# Side-chain changes in an antibody Fv directed at a bacterial VOC domain-containing protein

The target was a bacterial VOC domain-containing protein, or possibly one domain of it.

Target sequence: MNPFSHIDLRVTSLEKVLPFYEKFLPELGFTKTYHSTNWKVFAAEGTLPSVAYFAITEDVSHSPNQNLIGFWVKDRIEVDRLSQLIKEIGGRITSGPQQFPISPTYYAVYFEDPCGNQYEIVHRLN

Starting Fv, numbered sequentially along each chain: VH: QVQLVQSGAEVKKPGASVKVSCKAFGYTSLYVLIHWVRQAPGQGLEWVGWIFLKRGSTKYAQKFQGRVTMTRDTSISTAYMELSRLRSDDTAVYYCARTGTTNNNYGIAVWGQGTMVTVSS VL: DIQMTQSPSSVSASVGDRVTIACRASQDVDDKLNWYQQRPGKAPQLLIYAADKLQSGVPSRFSGSGSGTDFTLTINSLQPEDFATYYCQQGLNFIYTFGGGTKLEIK

Predicted starting complex, target first:
């Protein structure tokens, strides 16, 4: 069982970032949504308790930092596909997609959401 | 776009050390390799090594193992190369350079202006 | 370290000519081969990456080919500004090696 139950991320403006996340997170399997005035949740499909979720909460005082969230994908083709999607939906590619000298099979793209929060899509076997 | 600006020329005696800096301006990412490449007068390009800015991990050409140290300060977007126990054949222009950030571009796409290091008695 | 051998070491050609420059690796480097141009007194500039991919802003008269151990840079319709030294460079497993260079002289 994956020990990550959820991520609760702060964003400076929910309105600014929602168009990005509404297209991005479903591509990773976070397809069920819940919302309120100042937050939105993207949950994985499946049956509880084994479904993870990704929540974004507005905090106007938030500013980007060096924290990074990485997502697994099944192969390098998916890294490339999601890289292109990220550019199309308002993300900012900061490096890759390419192999990186972190491990022999490490293939990744680094990017930011529209508010500057840092992410990685990675395929690695080691 | 990204620009790399290096520290000024150095004149050193054999046995000394030199430390060259390389500051990035413009849009910058920590998830890049900063390479150091040298060129002796009238000679070809010679790879010295790289530093991965985010992790500080390094790889050095075998020829320079034990004499070169690459470091960085991510808070000011600056990489450093220090070469110790200098000898006259270390006289060269030293470039810092960065790989491309586009899909599968492992080429060295952005180059600094170069720093002349002269080692003479 | 992987050794890179460039040939010829120099070449003279006229404007409008087609010029080819060869690069051979001492072992298979897959497509991890890049080409650079260096004009006198200037830093190198990336021309070709991944053996055959044209770097942004580089004129289409430049092309690269090859894989494994044997690679070629081709300049179609040579221009006066192409007077420079050309280097190949392999980057397999993030260990980099440059070829010795080819000086292109325009007649």
């Amino acid at each position: 069982m994956n020990p990550f139950s959820h991520i609760d991320l702060r964003v400076t403006s929910l309105e600014k970032v929602l168009p990005f996340y509404e297209k991005f997170l479903p591509e990773l399997g976070f397809t069920k949504t819940y919302h309120s005035t100042n937050w939105k949740v993207f949950a994985a499909e499946g049956t509880l308790p084994s479904v993870a979720y990704f929540a974004i909460t507005e905090d106007v005082s938030h500013s980007p930092n060096q924290n990074l969230i990485g997502f697994w994908v099944k192969d390098r083709i998916e890294v490339d596909r999601l890289s292109q999607l990220i550019k199309e939906i308002g993300g900012r590619i900061t490096s890759g997609p390419q192999q990186f000298p972190i491990s022999p099979t490490y293939y990744a793209v680094y990017f930011e959401d529209p508010c500057g929060n840092q992410y990685e899509i990675v395929h690695r076997l080691n | 776009q990204v620009q790399l600006v290096q520290s000024g020329a150095e004149v050193k005696k054999p046995g000394a050390s030199v430390k060259v800096s390389c500051k990035a301006f413009g849009y910058t990412s920590l998830y890049v390799l900063i390479h150091w490449v040298r060129q002796a007068p009238g000679q070809g390009l010679e790879w010295v090594g790289w530093i991965f800015l985010k992790r500080g991990s390094t790889k050095y050409a075998q020829k320079f193992q034990g004499r070169v140290t690459m470091t960085r300060d991510t808070s000011i977007s600056t990489a450093y190369m220090e070469l110790s126990r200098l000898r006259s054949d270390d006289t060269a222009v030293y470039y810092c350079a960065r790989t491309g950030t586009t899909n599968n571009n492992y080429g060295i796409a952005v180059w600094g202006q170069g720093t002349m290091v002269t080692v003479s008695s | 370290d992987i050794q890179m051998t460039q040939s010829p070491s120099s070449v003279s050609a006229s404007v409008g000519d087609r010029v080819t420059i060869a690069c051979r690796a001492s072992q298979d480097v897959d497509d991890k081969l890049n080409w650079y141009q260096q004009r006198p007194g200037k830093a190198p500039q990336l021309l070709i990456y991944a053996a055959d991919k044209l770097q942004s802003g580089v004129p289409s008269r430049f092309s690269g080919s090859g894989s494994g151990t044997d690679f070629t840079l081709t300049i179609n319709s040579l221009q006066p500004e192409d007077f420079a030294t050309y280097y190949c460079q392999q980057g397999l497993n993030f260990i980099y090696t440059f070829g010795g260079g080819t000086k292109l002289e325009i007649k």

All structures and binding outcomes described here were predicted by computation, and none was measured.

## CDR-H2 and CDR-H3

The first round combined VH Arg55Thr and VH Tyr106Ala. With these in place, the target was predicted to be engaged about as well as by the starting design, which remained the running best. In CDR-H2, VH Arg55 had rested against target Ile102, whereas threonine found no lasting partner. In CDR-H3, VH Tyr106 had covered target Gln98 and Gln99 and hydrogen-bonded to the latter's backbone, while alanine only grazed Gln98. Neither large side chain therefore seemed essential, although the two changes may have offset each other.

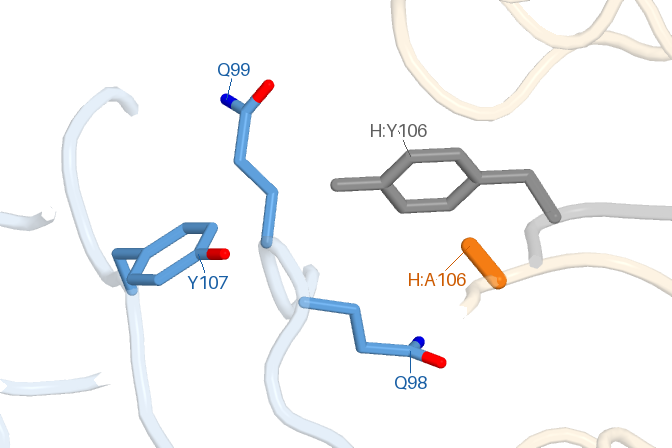
VH Tyr106Ala, with the old side chain in gray, the new one in orange, and target Gln98, Gln99 and Tyr107 in blue. Dashes in these pictures mark polar contacts in a single prediction; the text goes by what most predictions agree on, which may be fewer bonds.

When the binder underwent VH Lys54Phe and VH Tyr106Asn, its complex was predicted to form more readily, and both changes were carried forward. VH Asn106 kept the bond to the backbone of target Gln99 and added hydrogen bonds to target Gln98, a natural pairing because amides both donate and accept. VH Lys54 had brushed target Gln66, and phenylalanine made no persistent contact. Elsewhere, VH Tyr31 gained a hydrogen bond to target Gln118, and VL Lys32 to target Gln99. The asparagine offered the more visible explanation, but neither change was tested alone.

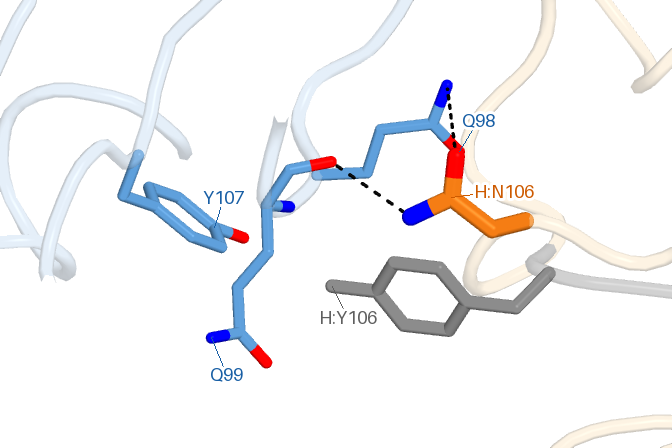
VH Tyr106Asn beside target Gln98, Gln99 and Tyr107.

Predicted affinity after VH Asn103Tyr stood above that of the running best, and the change was kept. Both residues lay against target Pro97, but an aromatic ring offers proline a broader face than an amide does, which may explain the gain. The surrounding contacts also shifted. VH Phe54 reached target Leu68 as VH Tyr31 left it, and the backbones of VH Gly100 and Asn104 bonded to target Gln98 and Pro97, respectively, while VH Asn106 lost its bond to target Gln99.

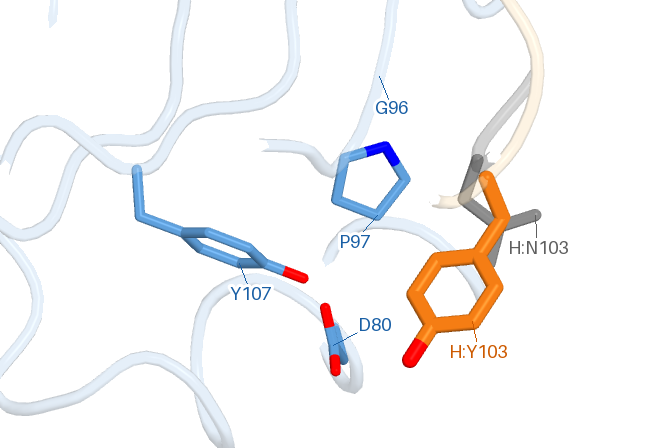
VH Asn103Tyr with target Asp80, Gly96, Pro97 and Tyr107.

## The loops along target Arg92 to Ile102

In the fourth round, the VH Tyr31Glu variant was set against the running best, and its predicted binding was far inferior. This CDR-H1 tyrosine had leaned on target Tyr110 and hydrogen-bonded to target Gln118, with its backbone bonded to target Ser95. The variant could not be placed reliably on the target, so its contacts were unknown. Replacing a ring with a charge that is costly to bury plausibly removed an anchor, and the tyrosine was retained.

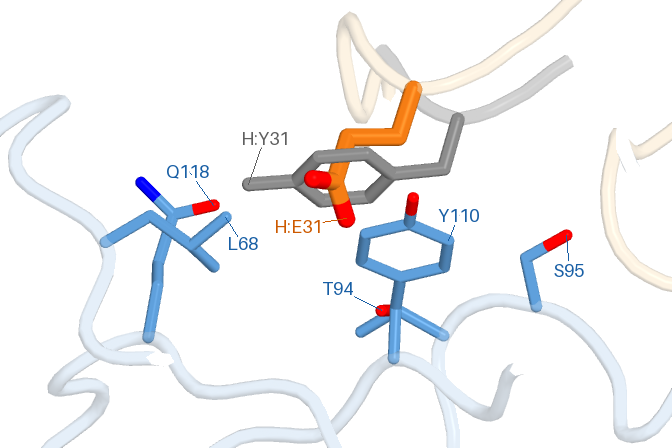
VH Tyr31Glu, laid onto the earlier design's pose, among target Leu68, Ser95, Tyr110 and Gln118.

Carrying VH Arg55Asn and VH Thr101Val, the binder formed a modelled interaction far weaker than that of the running best, and the pair was dropped. VH Thr101 had shared a backbone hydrogen bond with target Gly96. The variant sat differently on the target, with VH Val101 against target Pro101 and Ile102, and VH Asn55 bonded to the backbone of that isoleucine, where arginine had packed. These contacts belonged to an apparently poorer arrangement, for which either change could have been responsible.

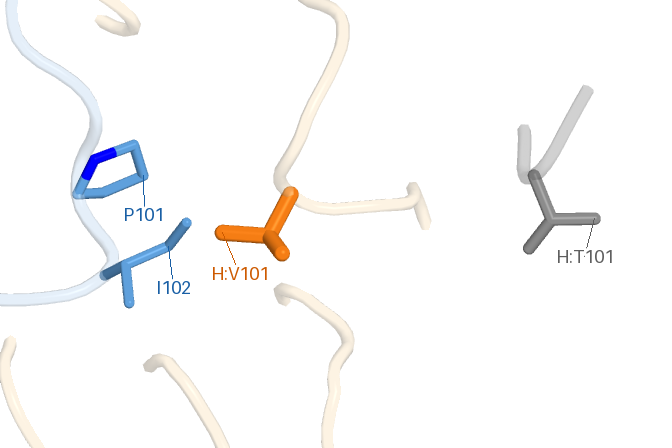
VH Thr101Val near target Pro101 and Ile102, with the old binder laid onto the new pose.

With VH Tyr27Arg and VH Thr101Ile in place, the target was predicted to be engaged far worse than by the running best, and neither change was kept. No trustworthy arrangement of the complex emerged. VH Tyr27 had both packed against and hydrogen-bonded to target Arg92, so an arginine there may have brought like charges together. Isoleucine, like valine, removed the hydroxyl of VH Thr101, whose backbone had paired with target Gly96. That recurrence cast suspicion on nonpolar replacements without isolating their effect.

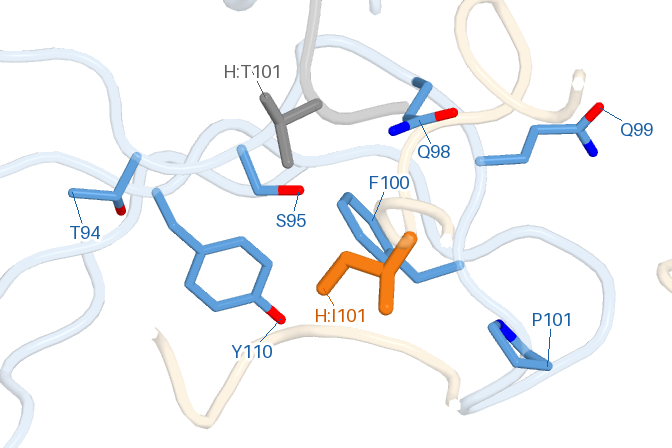
VH Thr101Ile, laid onto the earlier design's pose, near target Thr94, Ser95, Gln98 to Pro101 and Tyr110.

When the binder underwent VH Tyr31Ser and VL Phe94Val, its complex was expected to form far less readily, and the running best was unchanged. Serine still contacted target Ser95 and Tyr110, but hydrogen-bonded to target Thr94 in place of Gln118. In CDR-L3, VL Phe94 had spanned target Gln99, Phe100 and Pro101, whereas valine only skimmed Gln99 and Phe100. VH Ser29, Gly100 and Thr101 also lost hydrogen bonds. The smaller side chains probably loosened the interface as a whole, though their separate costs were unknown.

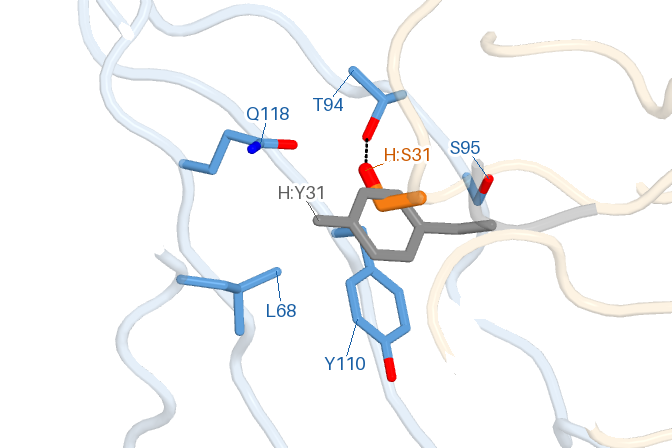
VH Tyr31Ser among target Leu68, Thr94, Ser95, Tyr110 and Gln118.

## CDR-H1 on either side of VH Tyr31

In the eighth round, computed affinity after VH Ser29His stood roughly level with that of the running best, so serine stayed. Histidine preserved the hydrogen bond to the backbone of target Thr94 and added packing against this strand residue, while VH Thr101 settled against target Ser95. The site evidently had room for a larger polar group, but the extra contact brought no clear benefit.

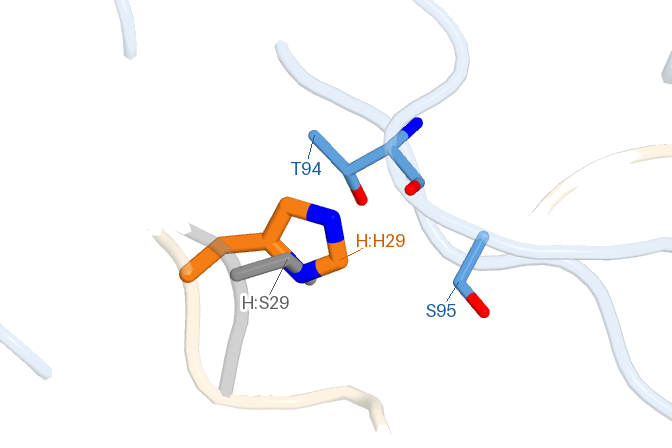
VH Ser29His beside target Thr94 and Ser95.

The VH Leu33Thr variant was compared with the running best, and its predicted binding was essentially indistinguishable, so it was not adopted. Leucine had pressed on target Pro101, which the shorter threonine scarcely reached. However, VH Phe52 now met that proline, VH Tyr31 regained target Leu68, and the backbone of VH Thr102 bonded to target Gln98. These adjustments may have made up for the lost packing.

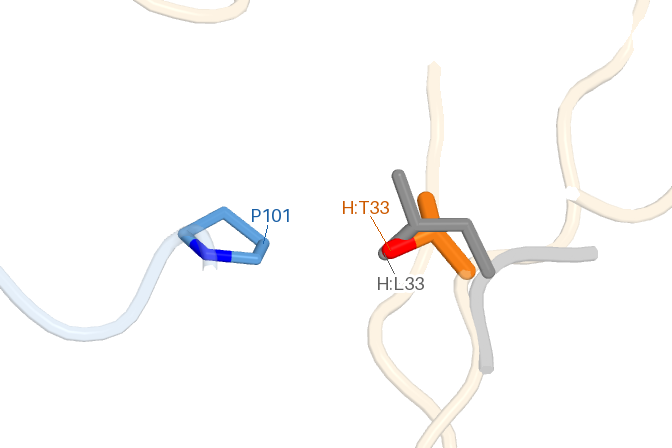
VH Leu33Thr next to target Pro101.

Carrying VH Leu30Arg, the binder formed a predicted interaction stronger than that of the running best, which it replaced. Leucine had made no sustained contact with the target. Arginine lay along target Gln66, hydrogen-bonded to both its backbone and its side chain, and also bonded to target Gln118. A long side chain ending in several hydrogen-bond donors suits the carbonyl oxygens of such a patch, and the gain most likely came from putting an idle position to use.

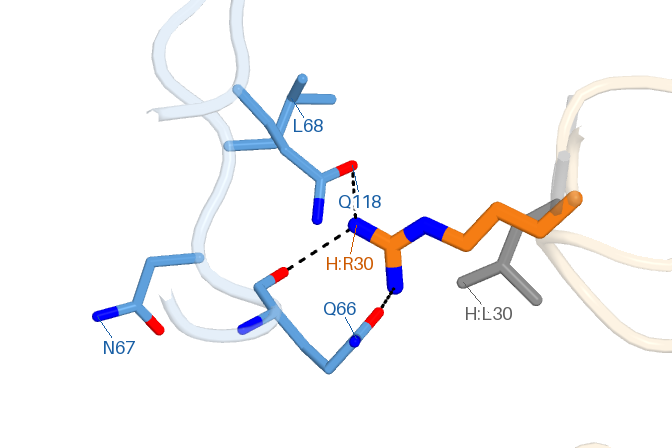
VH Leu30Arg with target Gln66, Asn67, Leu68 and Gln118.

## Around target Gly96, Pro101 and Ile102

With VH Arg55Phe in place, the target was predicted to be engaged far worse than by the running best, and arginine was retained. Both side chains packed against target Ile102, so the contacts did not explain the loss. Threonine had been tolerated here in the first round, albeit alongside another change, which suggested that the trouble lay more in adding a rigid, nonpolar ring than in losing arginine.

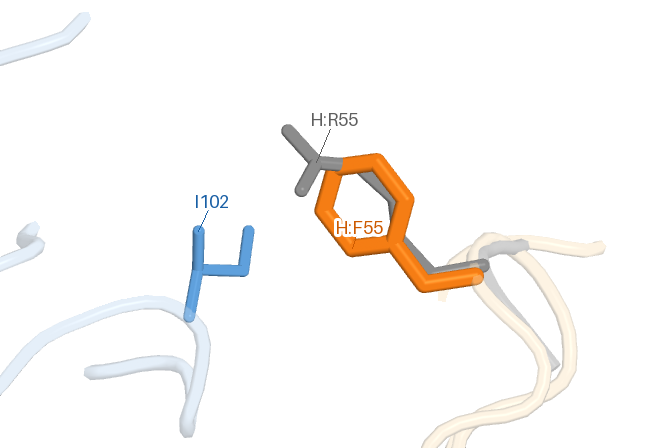
VH Arg55Phe next to target Ile102.

When the binder underwent VH Thr102Ile, its complex was computed to form far less readily, and the change was discarded. Threonine had made only glancing contact with target Gly96, Pro97 and Gln98. Isoleucine brushed the glycine alone, and the backbone of VH Gly100 lost its hydrogen bond to target Gln98. So large an effect from so peripheral a residue suggested that the small, polar threonine helped to hold CDR-H3 in shape.

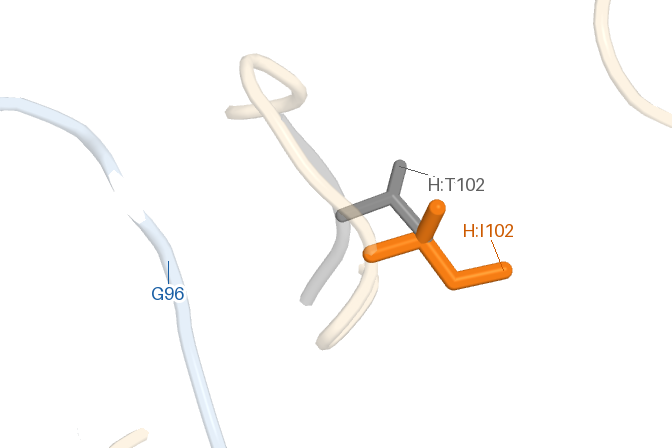
VH Thr102Ile beside target Gly96.

Modelled affinity after VH Leu33Tyr stood far below that of the running best, so leucine remained. Tyrosine lay against target Pro101 as leucine had, and VH Phe52 also came into contact with the proline, so no lost contact accounted for the result. Given that the smaller threonine had been tolerated, a reasonable inference was that this position had little room for a bulky ring.

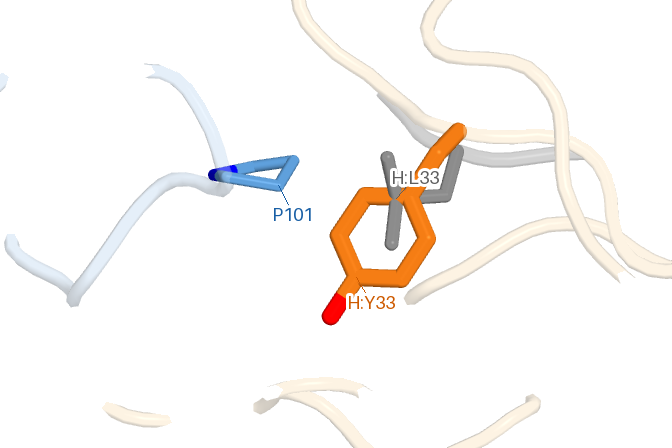
VH Leu33Tyr next to target Pro101.

## Partners of target Arg92, Thr94, Gln98 and Gln99

In the fourteenth round, the VH Ser29Gly variant was set against the running best, and its predicted binding was much the same, so it was not carried forward. Glycine gave up both the packing against target Thr94 and the bond to its backbone, and VH Tyr27 lost its hydrogen bond to target Arg92. These bonds apparently contributed little, as can happen where water readily substitutes for a polar partner.

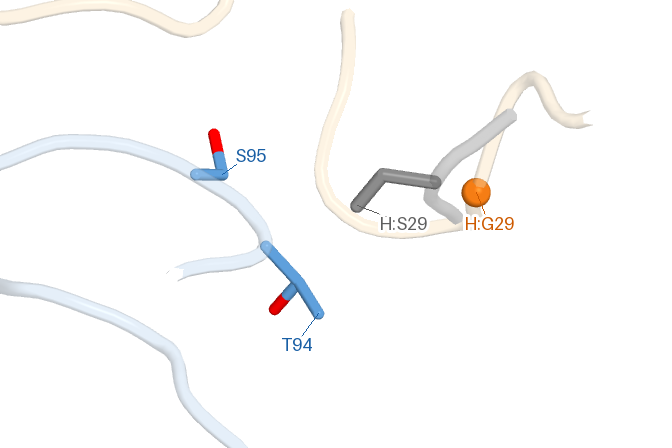
VH Ser29Gly beside target Thr94 and Ser95.

Carrying VL Phe94Trp, the binder formed a computed interaction that roughly matched that of the running best, and phenylalanine stayed. Tryptophan still covered target Pro101, but traded packing against target Gln99 and Phe100 for contact with Gln98 and a hydrogen bond to the Gln99 backbone. VH Asn105 replaced VH Gly100 as a backbone partner of target Gln98, and VH Tyr103 lost the packing and hydrogen bond it made with target Asp80 in the running best. Gains and losses appeared to cancel.

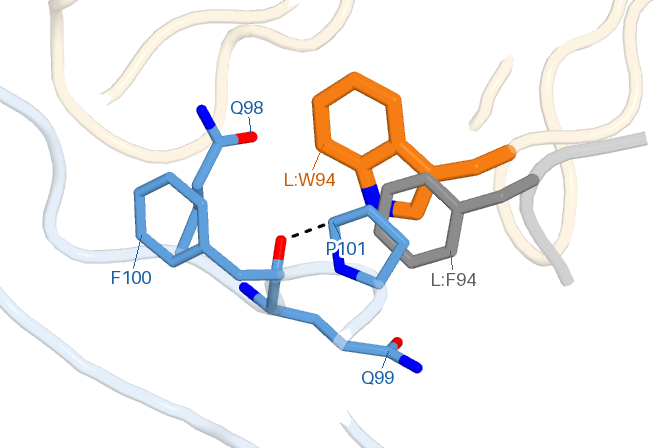
VL Phe94Trp with target Gln98, Gln99, Phe100 and Pro101.

With VH Asn106His in place, the target was predicted to be engaged about as well as by the running best, which kept its asparagine. Histidine, which can likewise donate and accept, maintained the hydrogen bond to target Gln98 and added packing against target Gln98 and Gln99. VH Tyr103 again parted from target Asp80, perhaps offsetting any benefit.

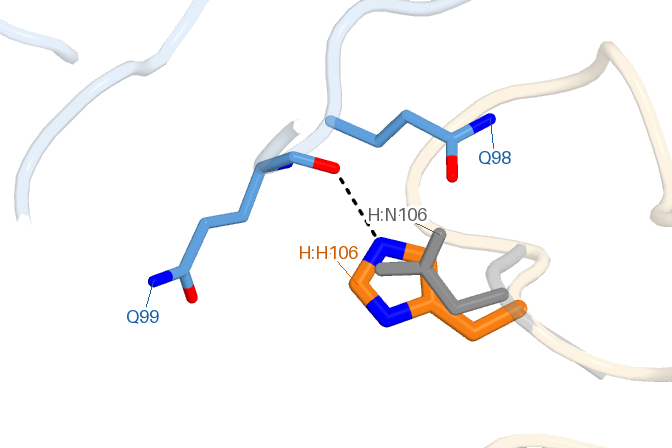
VH Asn106His beside target Gln98 and Gln99.

When the binder underwent VH Tyr27Trp, its complex was expected to form about as readily, and the change was not adopted. Tryptophan lost the hydrogen bond to target Arg92 but still lay against that residue and extended to target Thr94. An aromatic face beside the arginine thus seemed to matter more than the tyrosine hydroxyl.

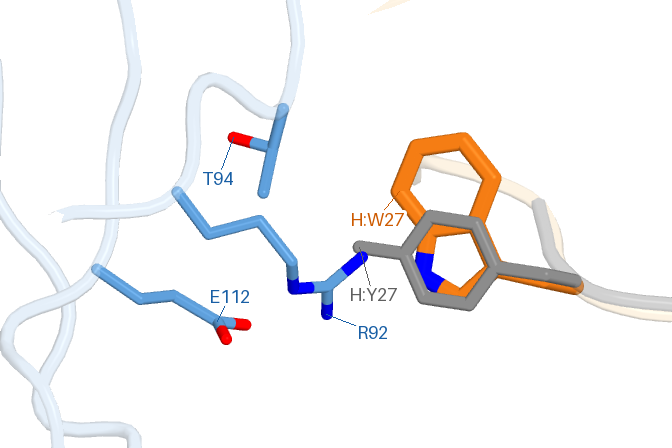
VH Tyr27Trp with target Arg92, Thr94 and Glu112.

## The interface as a whole

The best design overall came from the tenth round and carried VH Leu30Arg, Lys54Phe, Asn103Tyr and Tyr106Asn, with VL unchanged. It was predicted to bind far better than the starting Fv, and its interface was modelled with confidence.

Final design: VH: QVQLVQSGAEVKKPGASVKVSCKAFGYTSRYVLIHWVRQAPGQGLEWVGWIFLFRGSTKYAQKFQGRVTMTRDTSISTAYMELSRLRSDDTAVYYCARTGTTYNNNGIAVWGQGTMVTVSS VL: DIQMTQSPSSVSASVGDRVTIACRASQDVDDKLNWYQQRPGKAPQLLIYAADKLQSGVPSRFSGSGSGTDFTLTINSLQPEDFATYYCQQGLNFIYTFGGGTKLEIK

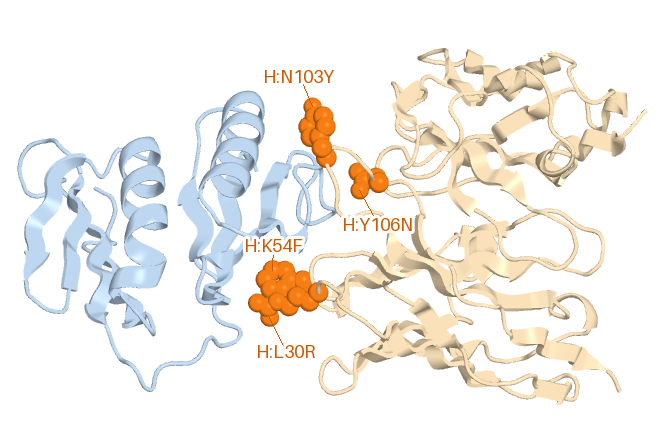
The whole final complex, with the target in pale blue, the binder in pale orange, and side chains that differ from the start as orange spheres.

The predictions favored a binder that followed the target loop from Gly96 to Ile102 and also reached target Gln66, Tyr110 and Gln118. Along the loop, this meant backbone hydrogen bonds from CDR-H3, tyrosine at VH 103 against target Pro97 and Asp80, asparagine or histidine at VH 106 for target Gln98, and probably an aromatic ring at VL 94. In CDR-H1, they favored arginine at VH 30 for the target's glutamines, tyrosine at VH 31 against target Tyr110, and tyrosine or tryptophan at VH 27 beside target Arg92. VH Trp50 and Phe52 covered target Phe100 to Ile102 but were never varied, VH Phe54 met target Leu68 but was never tested alone, and VH 29 was permissive.

The predictions argued most clearly against glutamate at VH 31, tyrosine at VH 33, phenylalanine at VH 55 and isoleucine at VH 102. Paired changes gave less certain warnings against nonpolar residues at VH 101, arginine at VH 27, asparagine at VH 55, and small side chains at VH 31 and VL 94.